Side-chain preferences of a minibinder against AcpXL

The surface that this binder covers on the acyl carrier protein AcpXL is largely helical, with exposed hydrophobic side chains bordered by acidic residues and a few lysines. The 82-residue minibinder meets it with its second and third helices. All structures and binding outcomes described here come from a predictive model rather than from experiment.

Target sequence: MTATFDKVADIIAETSEIDRATITPESHTIDDLGIDSLDFLDIVFAIDKEFGIKIPLEKWTQEVNEGKVSTEEYFVLKNLCAKIDELKAAKA

Starting binder: SNEEAAEAAAPGTPEGRARKAMAAFLYLARIVESKALAILAAQGINPADNGENETKFKALDLEVFRSIKPEGRPIERELEAQ

The two are predicted to dock like this:
């Protein structure tokens, strides 16, 4: 597990009533963990603050709407963490 | 694979539900960010100027969102609170 995943999983557990031990890199935040829309947005803002980044929700939504990527790239934690790491590298 | 992608995006599928959630996230995020930017602008702070100002914006986004988010309880529980 990466440090990014550990921090993201901690944020998820704090924001939602989800047992930290059930959160894995393969977890789908909506379908597996049952996170609702408001909690997910809370998690996104917490990630922005934690990592010093800005998650580009408008761009991600547009890419999904255009059929360029599947929503799994953003809602499955290992993929989300990879995106976070990319954003961190771009800000460095 | 076009037919599979279109079927996966249909309402009531996992992909369709996720797409609907993303639209809701974006709508709320735009409201939160607009409020945070207005607050910073009143203080003469522009996030584009430097990294310190950008950090203030990111922290303020979270605070603003939590000020309008239901206090971690469903709407129906608010009705019970009288």
């Amino acid at each position: 597990m990466t440090a990014t995943f550990d921090k993201v999983a901690d944020i998820i557990a704090e924001t939602s009533e989800i047992d930290r031990a059930t959160i894995t890199p393969e977890s789908h935040t909506i379908d597996d963990l049952g996170i609702d829309s408001l909690d997910f947005l809370d998690i996104v803002f917490a990630i922005d603050k934690e990592f010093g980044i800005k998650i580009p929700l408008e761009k991600w939504t547009q890419e999904v709407n255009e059929g360029k990527v599947s929503t799994e790239e953003y809602f499955v934690l290992k993929n989300l963490c990879a995106k976070i790491d990319e954003l961190k590298a771009a800000k460095a | 694979s076009n037919e599979e992608a279109a079927e996966a995006a249909a309402p009531g599928t996992p992909e369709g539900r996720a797409r609907k959630a993303m639209a809701a996230f974006l709508y709320l995020a735009r409201i939160v960010e607009s409020k945070a930017l207005a607050i910073l602008a009143a203080q003469g702070i522009n996030p584009a100027d430097n990294g310190e100002n950008e950090t203030k914006f990111k922290a303020l986004d979270l605070e603003v969102f939590r000020s309008i988010k239901p206090e971690g309880r469903p709407i129906e529980r608010e009705l019970e609170a009288q």

Each candidate is made from the current lead, initially the starting binder, and compared with it. Mutations always refer to the binder.

The first candidate combines p.Ala18Trp, p.Met22Trp and p.Glu33Gln in helix 2, and its predicted affinity is lower. In the lead, Ala18 and Met22 share target Phe75, Met22 also touches target Trp60, Thr61 and Val64, and Glu33 pairs with target Lys54. The variant cannot be placed reliably, so crowding by two tryptophans is only one possible explanation.

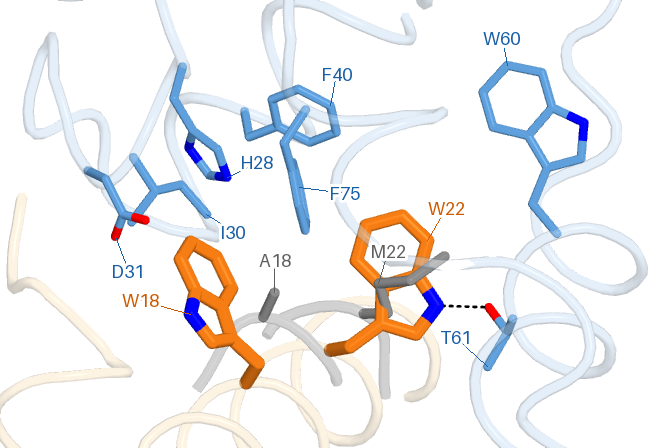
p.Met22Trp and p.Ala18Trp near target Trp60, Thr61 and Phe75, with old side chains gray, new ones orange and target residues blue. These views use one predicted model apiece and draw its polar contacts as dashes; the discussion ignores those that don't recur across predictions.

In the same helix, p.Phe25Met is predicted to strengthen binding greatly. Methionine keeps the ring's contacts with target Ser37, Phe40 and Phe75 and adds Leu41, suggesting that a flexible chain fits this patch better. Elsewhere, binder Met22 reaches target Tyr74 and binder Arg73 pairs with target Asp39. This candidate becomes the current lead.

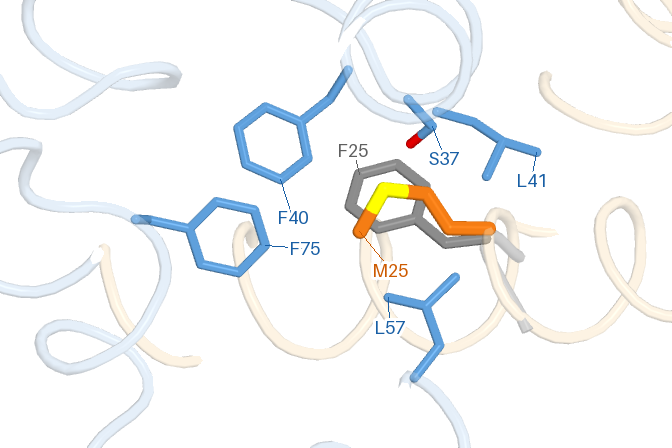
p.Phe25Met among target Ser37, Phe40, Leu41 and Phe75.

The helix 2 mutation p.Leu28Glu underperforms in silico. Leucine only grazes target Leu38 and Leu41, whereas glutamate lies against both, probably at the cost of placing a charge beside hydrocarbon. The salt bridge from binder Arg73 also disappears.

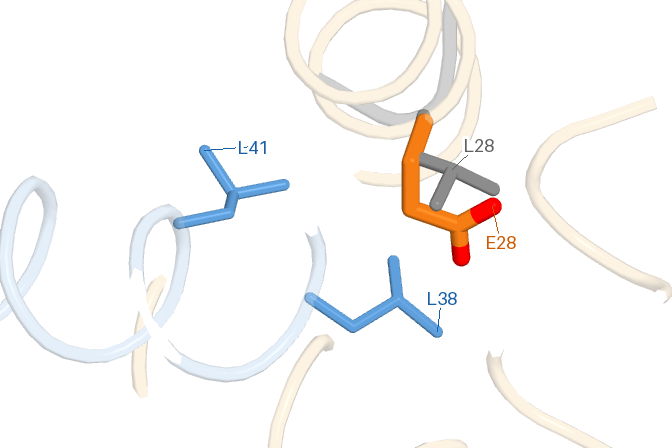
p.Leu28Glu beside target Leu38 and Leu41.

With p.Met22Asp, p.Ala29Phe and p.Arg66Lys, the design is far less likely to bind, by the model. The lead sets Met22 in a largely aromatic patch, Ala29 against target Leu41 and Arg66 in a salt bridge with target Asp42. A buried charge or excess bulk could be responsible, but no dependable structure emerges to distinguish them.

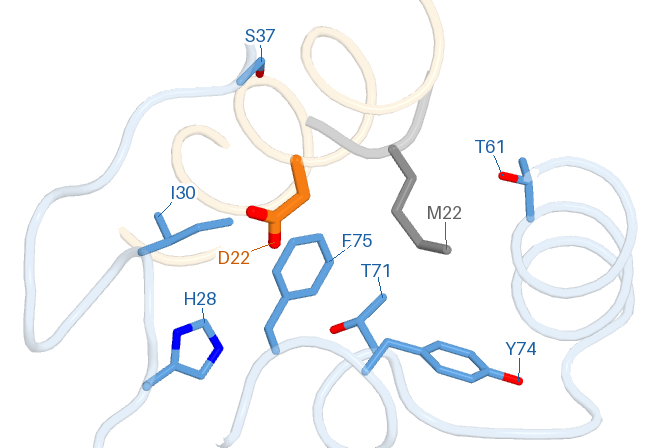
p.Met22Asp, overlaid on the lead's pose, near target Thr61, Tyr74 and Phe75.

The modelled interaction gets much weaker with p.Arg19Met, p.Arg66Asn and p.Lys69His. Position 19 loses its hydrogen bond to the backbone of target Val64. In helix 3, Asn66 makes no lasting contact and His69 retains only target Leu38, so the salt bridges from these positions to target Asp39 and Asp42 vanish. Lost charge pairing is a plausible cause, although no mutation is isolated.

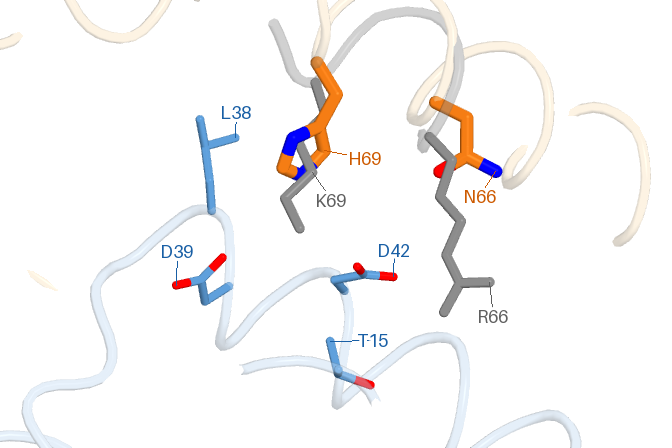
p.Lys69His and p.Arg66Asn opposite target Leu38, Asp39 and Asp42.

Reversing a charge in helix 3, p.Lys58Glu lowers predicted affinity. The lysine sits near the like charge of target Lys91, but also touches target Ile53 and donates a hydrogen bond to the Gly52 backbone. Glutamate finds no stable partner, and the lost contacts apparently outweigh any relief from repulsion.

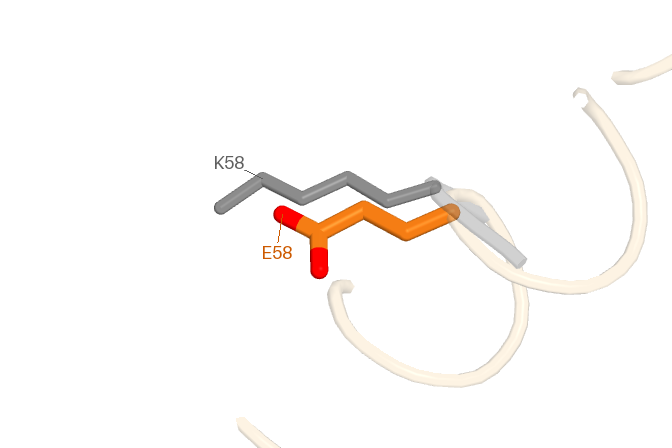
p.Lys58Glu, with the old binder overlaid on the new pose and no target residue near enough to draw.

At the same position, p.Lys58Ile outperforms the lead in silico. Isoleucine gives up the hydrogen bond but rests against target Asp48, Lys49, Gly52, Ile53 and Lys54. It seems to remove the repulsion while broadening the packing, since even charged residues offer nonpolar carbon atoms. The mutation is carried forward.

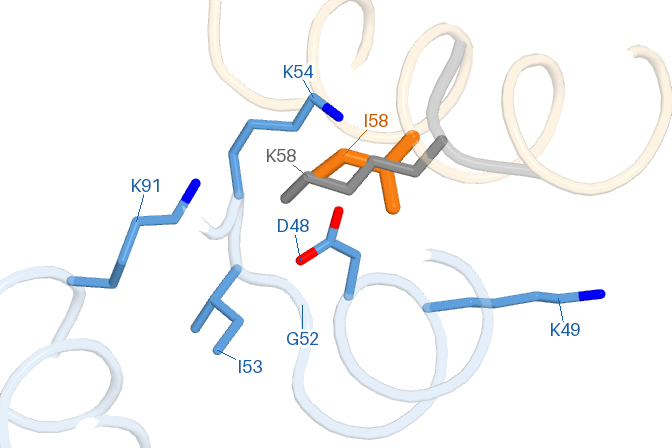
p.Lys58Ile with target Asp48, Lys49, Gly52, Ile53, Lys54 and Lys91.

Predicted affinity is essentially unchanged by p.Gly51Glu in helix 3. Neither residue holds a contact with the target, and the current lead stays.

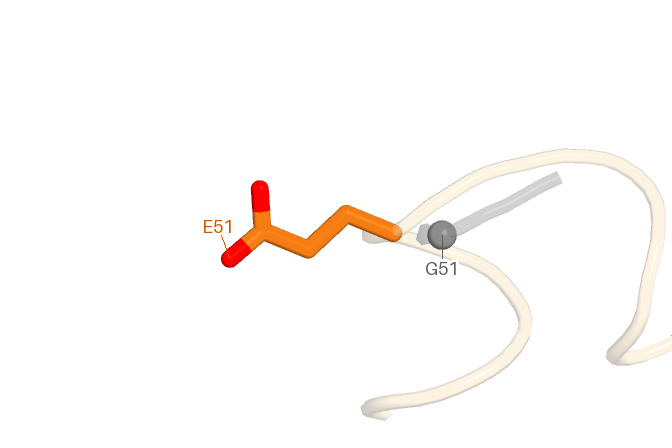
p.Gly51Glu, with no target residue within drawing range.

Together, p.Ala24Ser, p.Asp61Trp and p.Phe65Lys are predicted to weaken binding sharply. Position 24 just brushes target Ser37 in either form. Trp61 touches target Leu41 and Phe45 but forfeits the salt bridge to Lys54, while Lys65 pairs with target Asp42 and abandons the ring's contacts with Leu41 and Phe45. Disturbed packing around target Phe45, which binder Val32 also leaves, may explain the result.

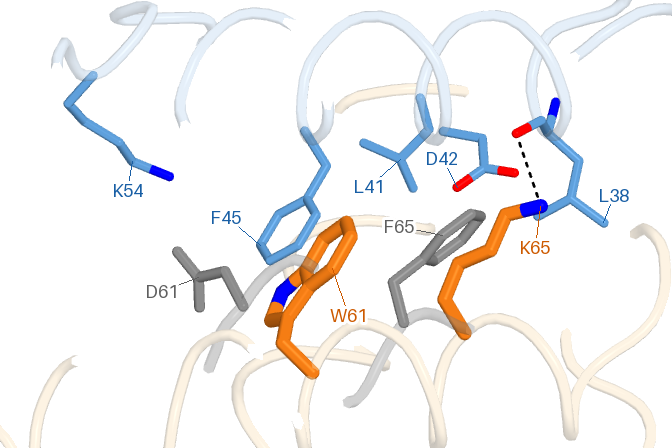
p.Phe65Lys and p.Asp61Trp near target Leu41, Asp42, Phe45 and Lys54.

A candidate bearing p.Val32Met, p.Asp61Tyr and p.Lys69Leu has far lower predicted affinity. Met32 loses the valine's contact with target Phe45. Tyr61 and Leu69 still touch target Phe45 and Leu38 respectively, but cannot preserve the salt bridges to target Lys54, Asp39 and Asp42. Any of these losses could contribute.

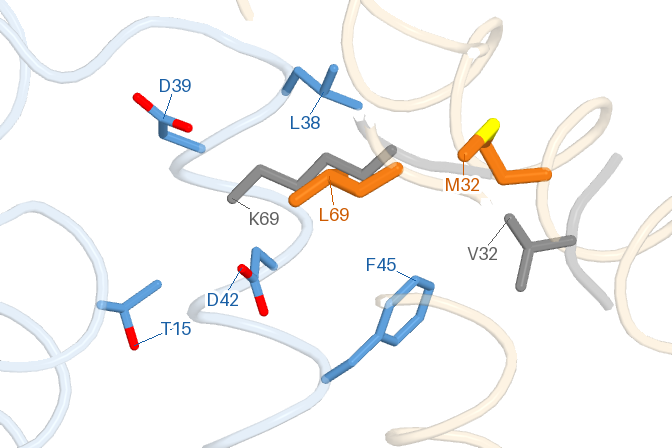
p.Lys69Leu and p.Val32Met with target Leu38, Asp39, Asp42 and Phe45.

With p.Glu15Gln in helix 2, the modelled interaction stays about as strong. The glutamate's hydrogen bonds to target Thr71 give way to a glancing contact, perhaps offset by a new hydrogen bond from binder Arg19 to target Asn65. The mutation is not retained.

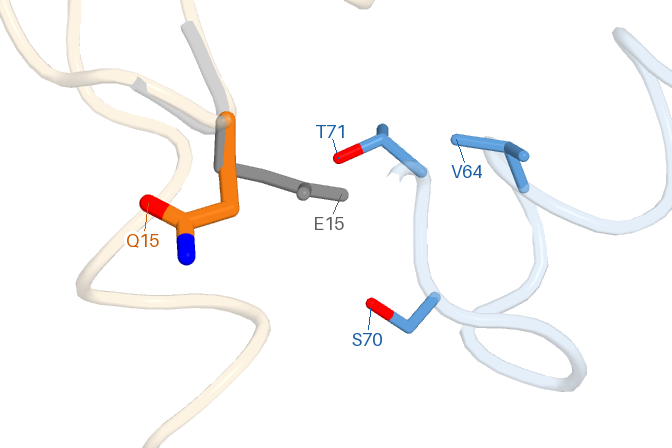
p.Glu15Gln near target Val64, Ser70 and Thr71.

The helix 3 combination p.Gly51Glu, p.Asp61Asn and p.Gly72Leu is far more likely to bind, by the model, and becomes the current lead. Leu72 meets target Leu38, where glycine offered no side chain. Asn61 stays on target Phe45 without the salt bridge to Lys54, and Glu51, which made little difference alone, scarcely reaches target Lys91. Binder Leu28 also gains contact with target Leu38, so better coverage of that leucine is a reasonable inference, though the credit cannot be divided.

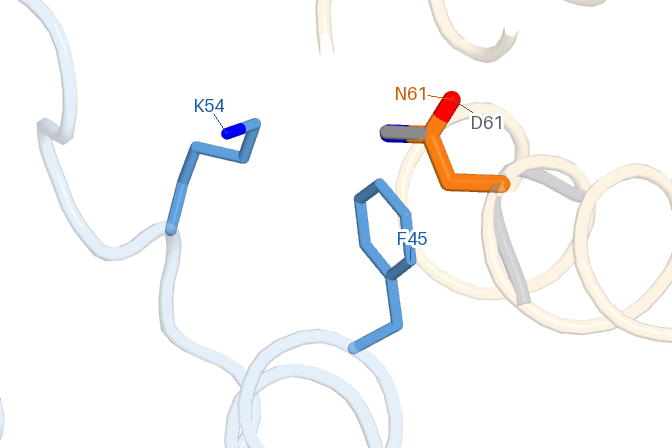
p.Asp61Asn beside target Phe45 and Lys54.

In helix 2, p.Arg17His performs on a par with the lead in silico and is not kept. A salt bridge to target Asp31 is exchanged for a faint contact with Ile30, suggesting that this ion pair contributes little.

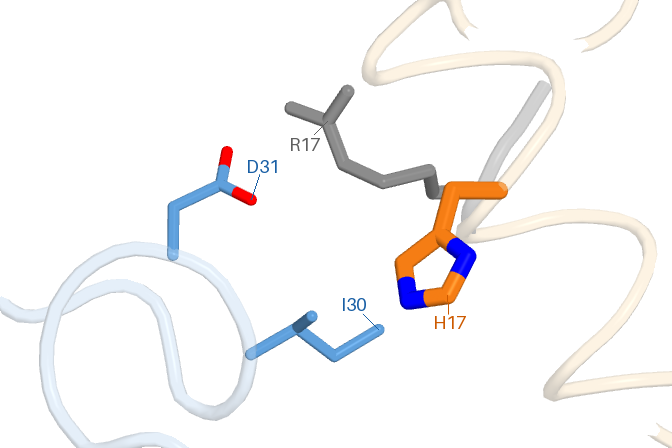
p.Arg17His near target Ile30 and Asp31.

Combining p.Glu51Gln, p.Asn61Ile and p.Phe65Asp leaves predicted affinity about the same, and the lead stands. Gln51 has no persistent partner. Asp65 keeps target Phe45 but loses Leu38 and Leu41 and brings a like charge near Asp42. Binder Ile61 adds target Lys54 to its Phe45 contact and might compensate, but the contacts do not readily explain this tolerance.

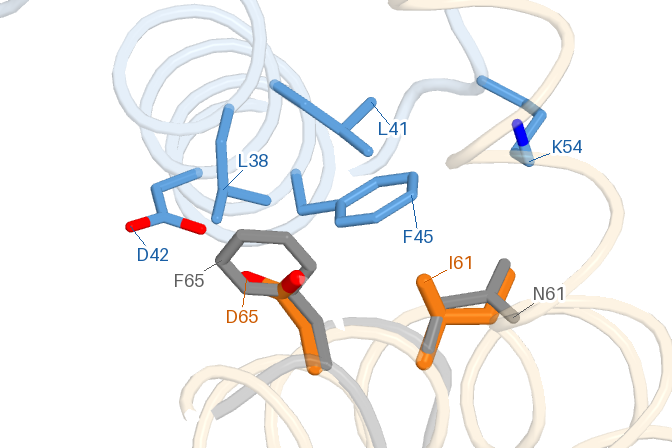
p.Phe65Asp and p.Asn61Ile with target Leu38, Leu41, Asp42, Phe45 and Lys54.

The mutation p.Leu72His is predicted to weaken binding. Both side chains touch target Leu38, but the more polar histidine is presumably a poorer match for it. Binder Leu28 also loses its hold on that residue.

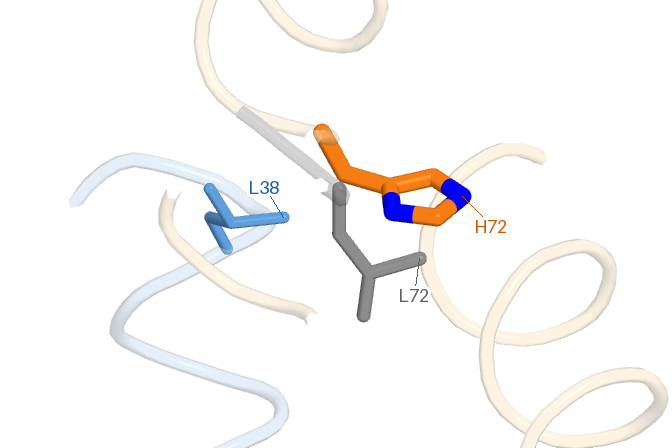
p.Leu72His beside target Leu38.

Under p.Ala29Pro, the modelled interaction gets far weaker. Contact with target Leu41 persists, so the likelier cause lies in the backbone: proline lacks an amide hydrogen and may distort helix 2. Consistent with this, binder Ala21 loses target Ser37 and Phe75, and binder Glu15 loses target Ser70.

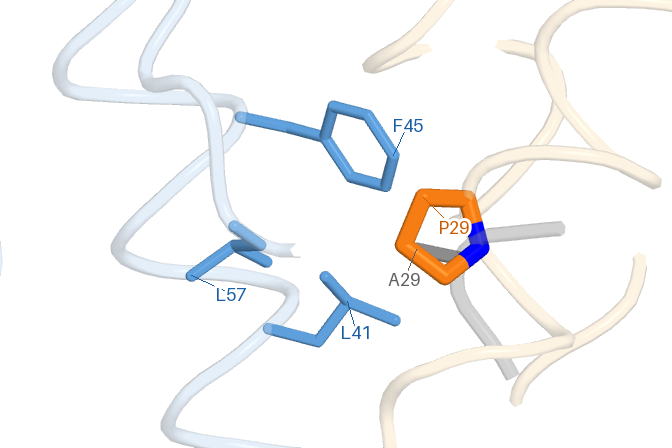
p.Ala29Pro near target Leu41, Phe45 and Leu57.

The best design overall carries p.Phe25Met, p.Gly51Glu, p.Lys58Ile, p.Asp61Asn and p.Gly72Leu. Its predicted affinity is far higher than that of the starting binder, and its interface is modelled with confidence.

Final binder: SNEEAAEAAAPGTPEGRARKAMAAMLYLARIVESKALAILAAQGINPADNEENETKFIALNLEVFRSIKPELRPIERELEAQ

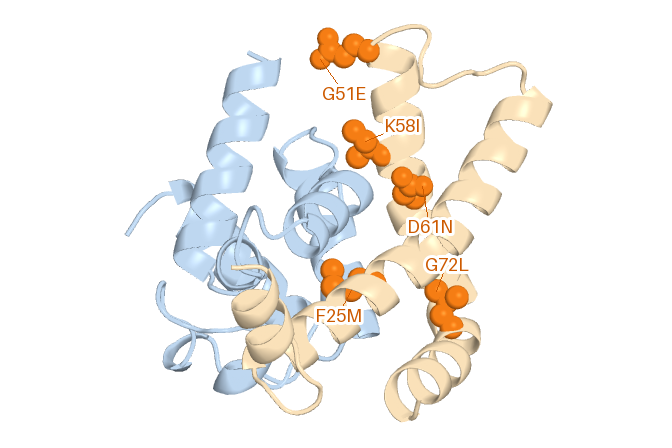
The final complex, with the target pale blue, the binder pale orange and side chains that differ from the start as orange spheres.

Against AcpXL, the predictions favor aliphatic packing at three binder positions: methionine at 25 against target Phe40 and Phe75, isoleucine at 58 beside target Ile53, and leucine at 72 on target Leu38. On the less direct evidence of combined mutations, they also favor keeping Met22 in its aromatic patch and basic residues at 66 and 69, facing target Asp39 and Asp42. Binder positions 15, 17 and 51 tolerate the substitutions tried, and neither a negative charge at 61 nor a ring at 65 appears indispensable. The predictions disfavor glutamate at 28 or 58, histidine at 72 and especially proline at 29. Large aromatic residues at 18, 22, 29 and 61 also warrant caution, although each appears only alongside other mutations.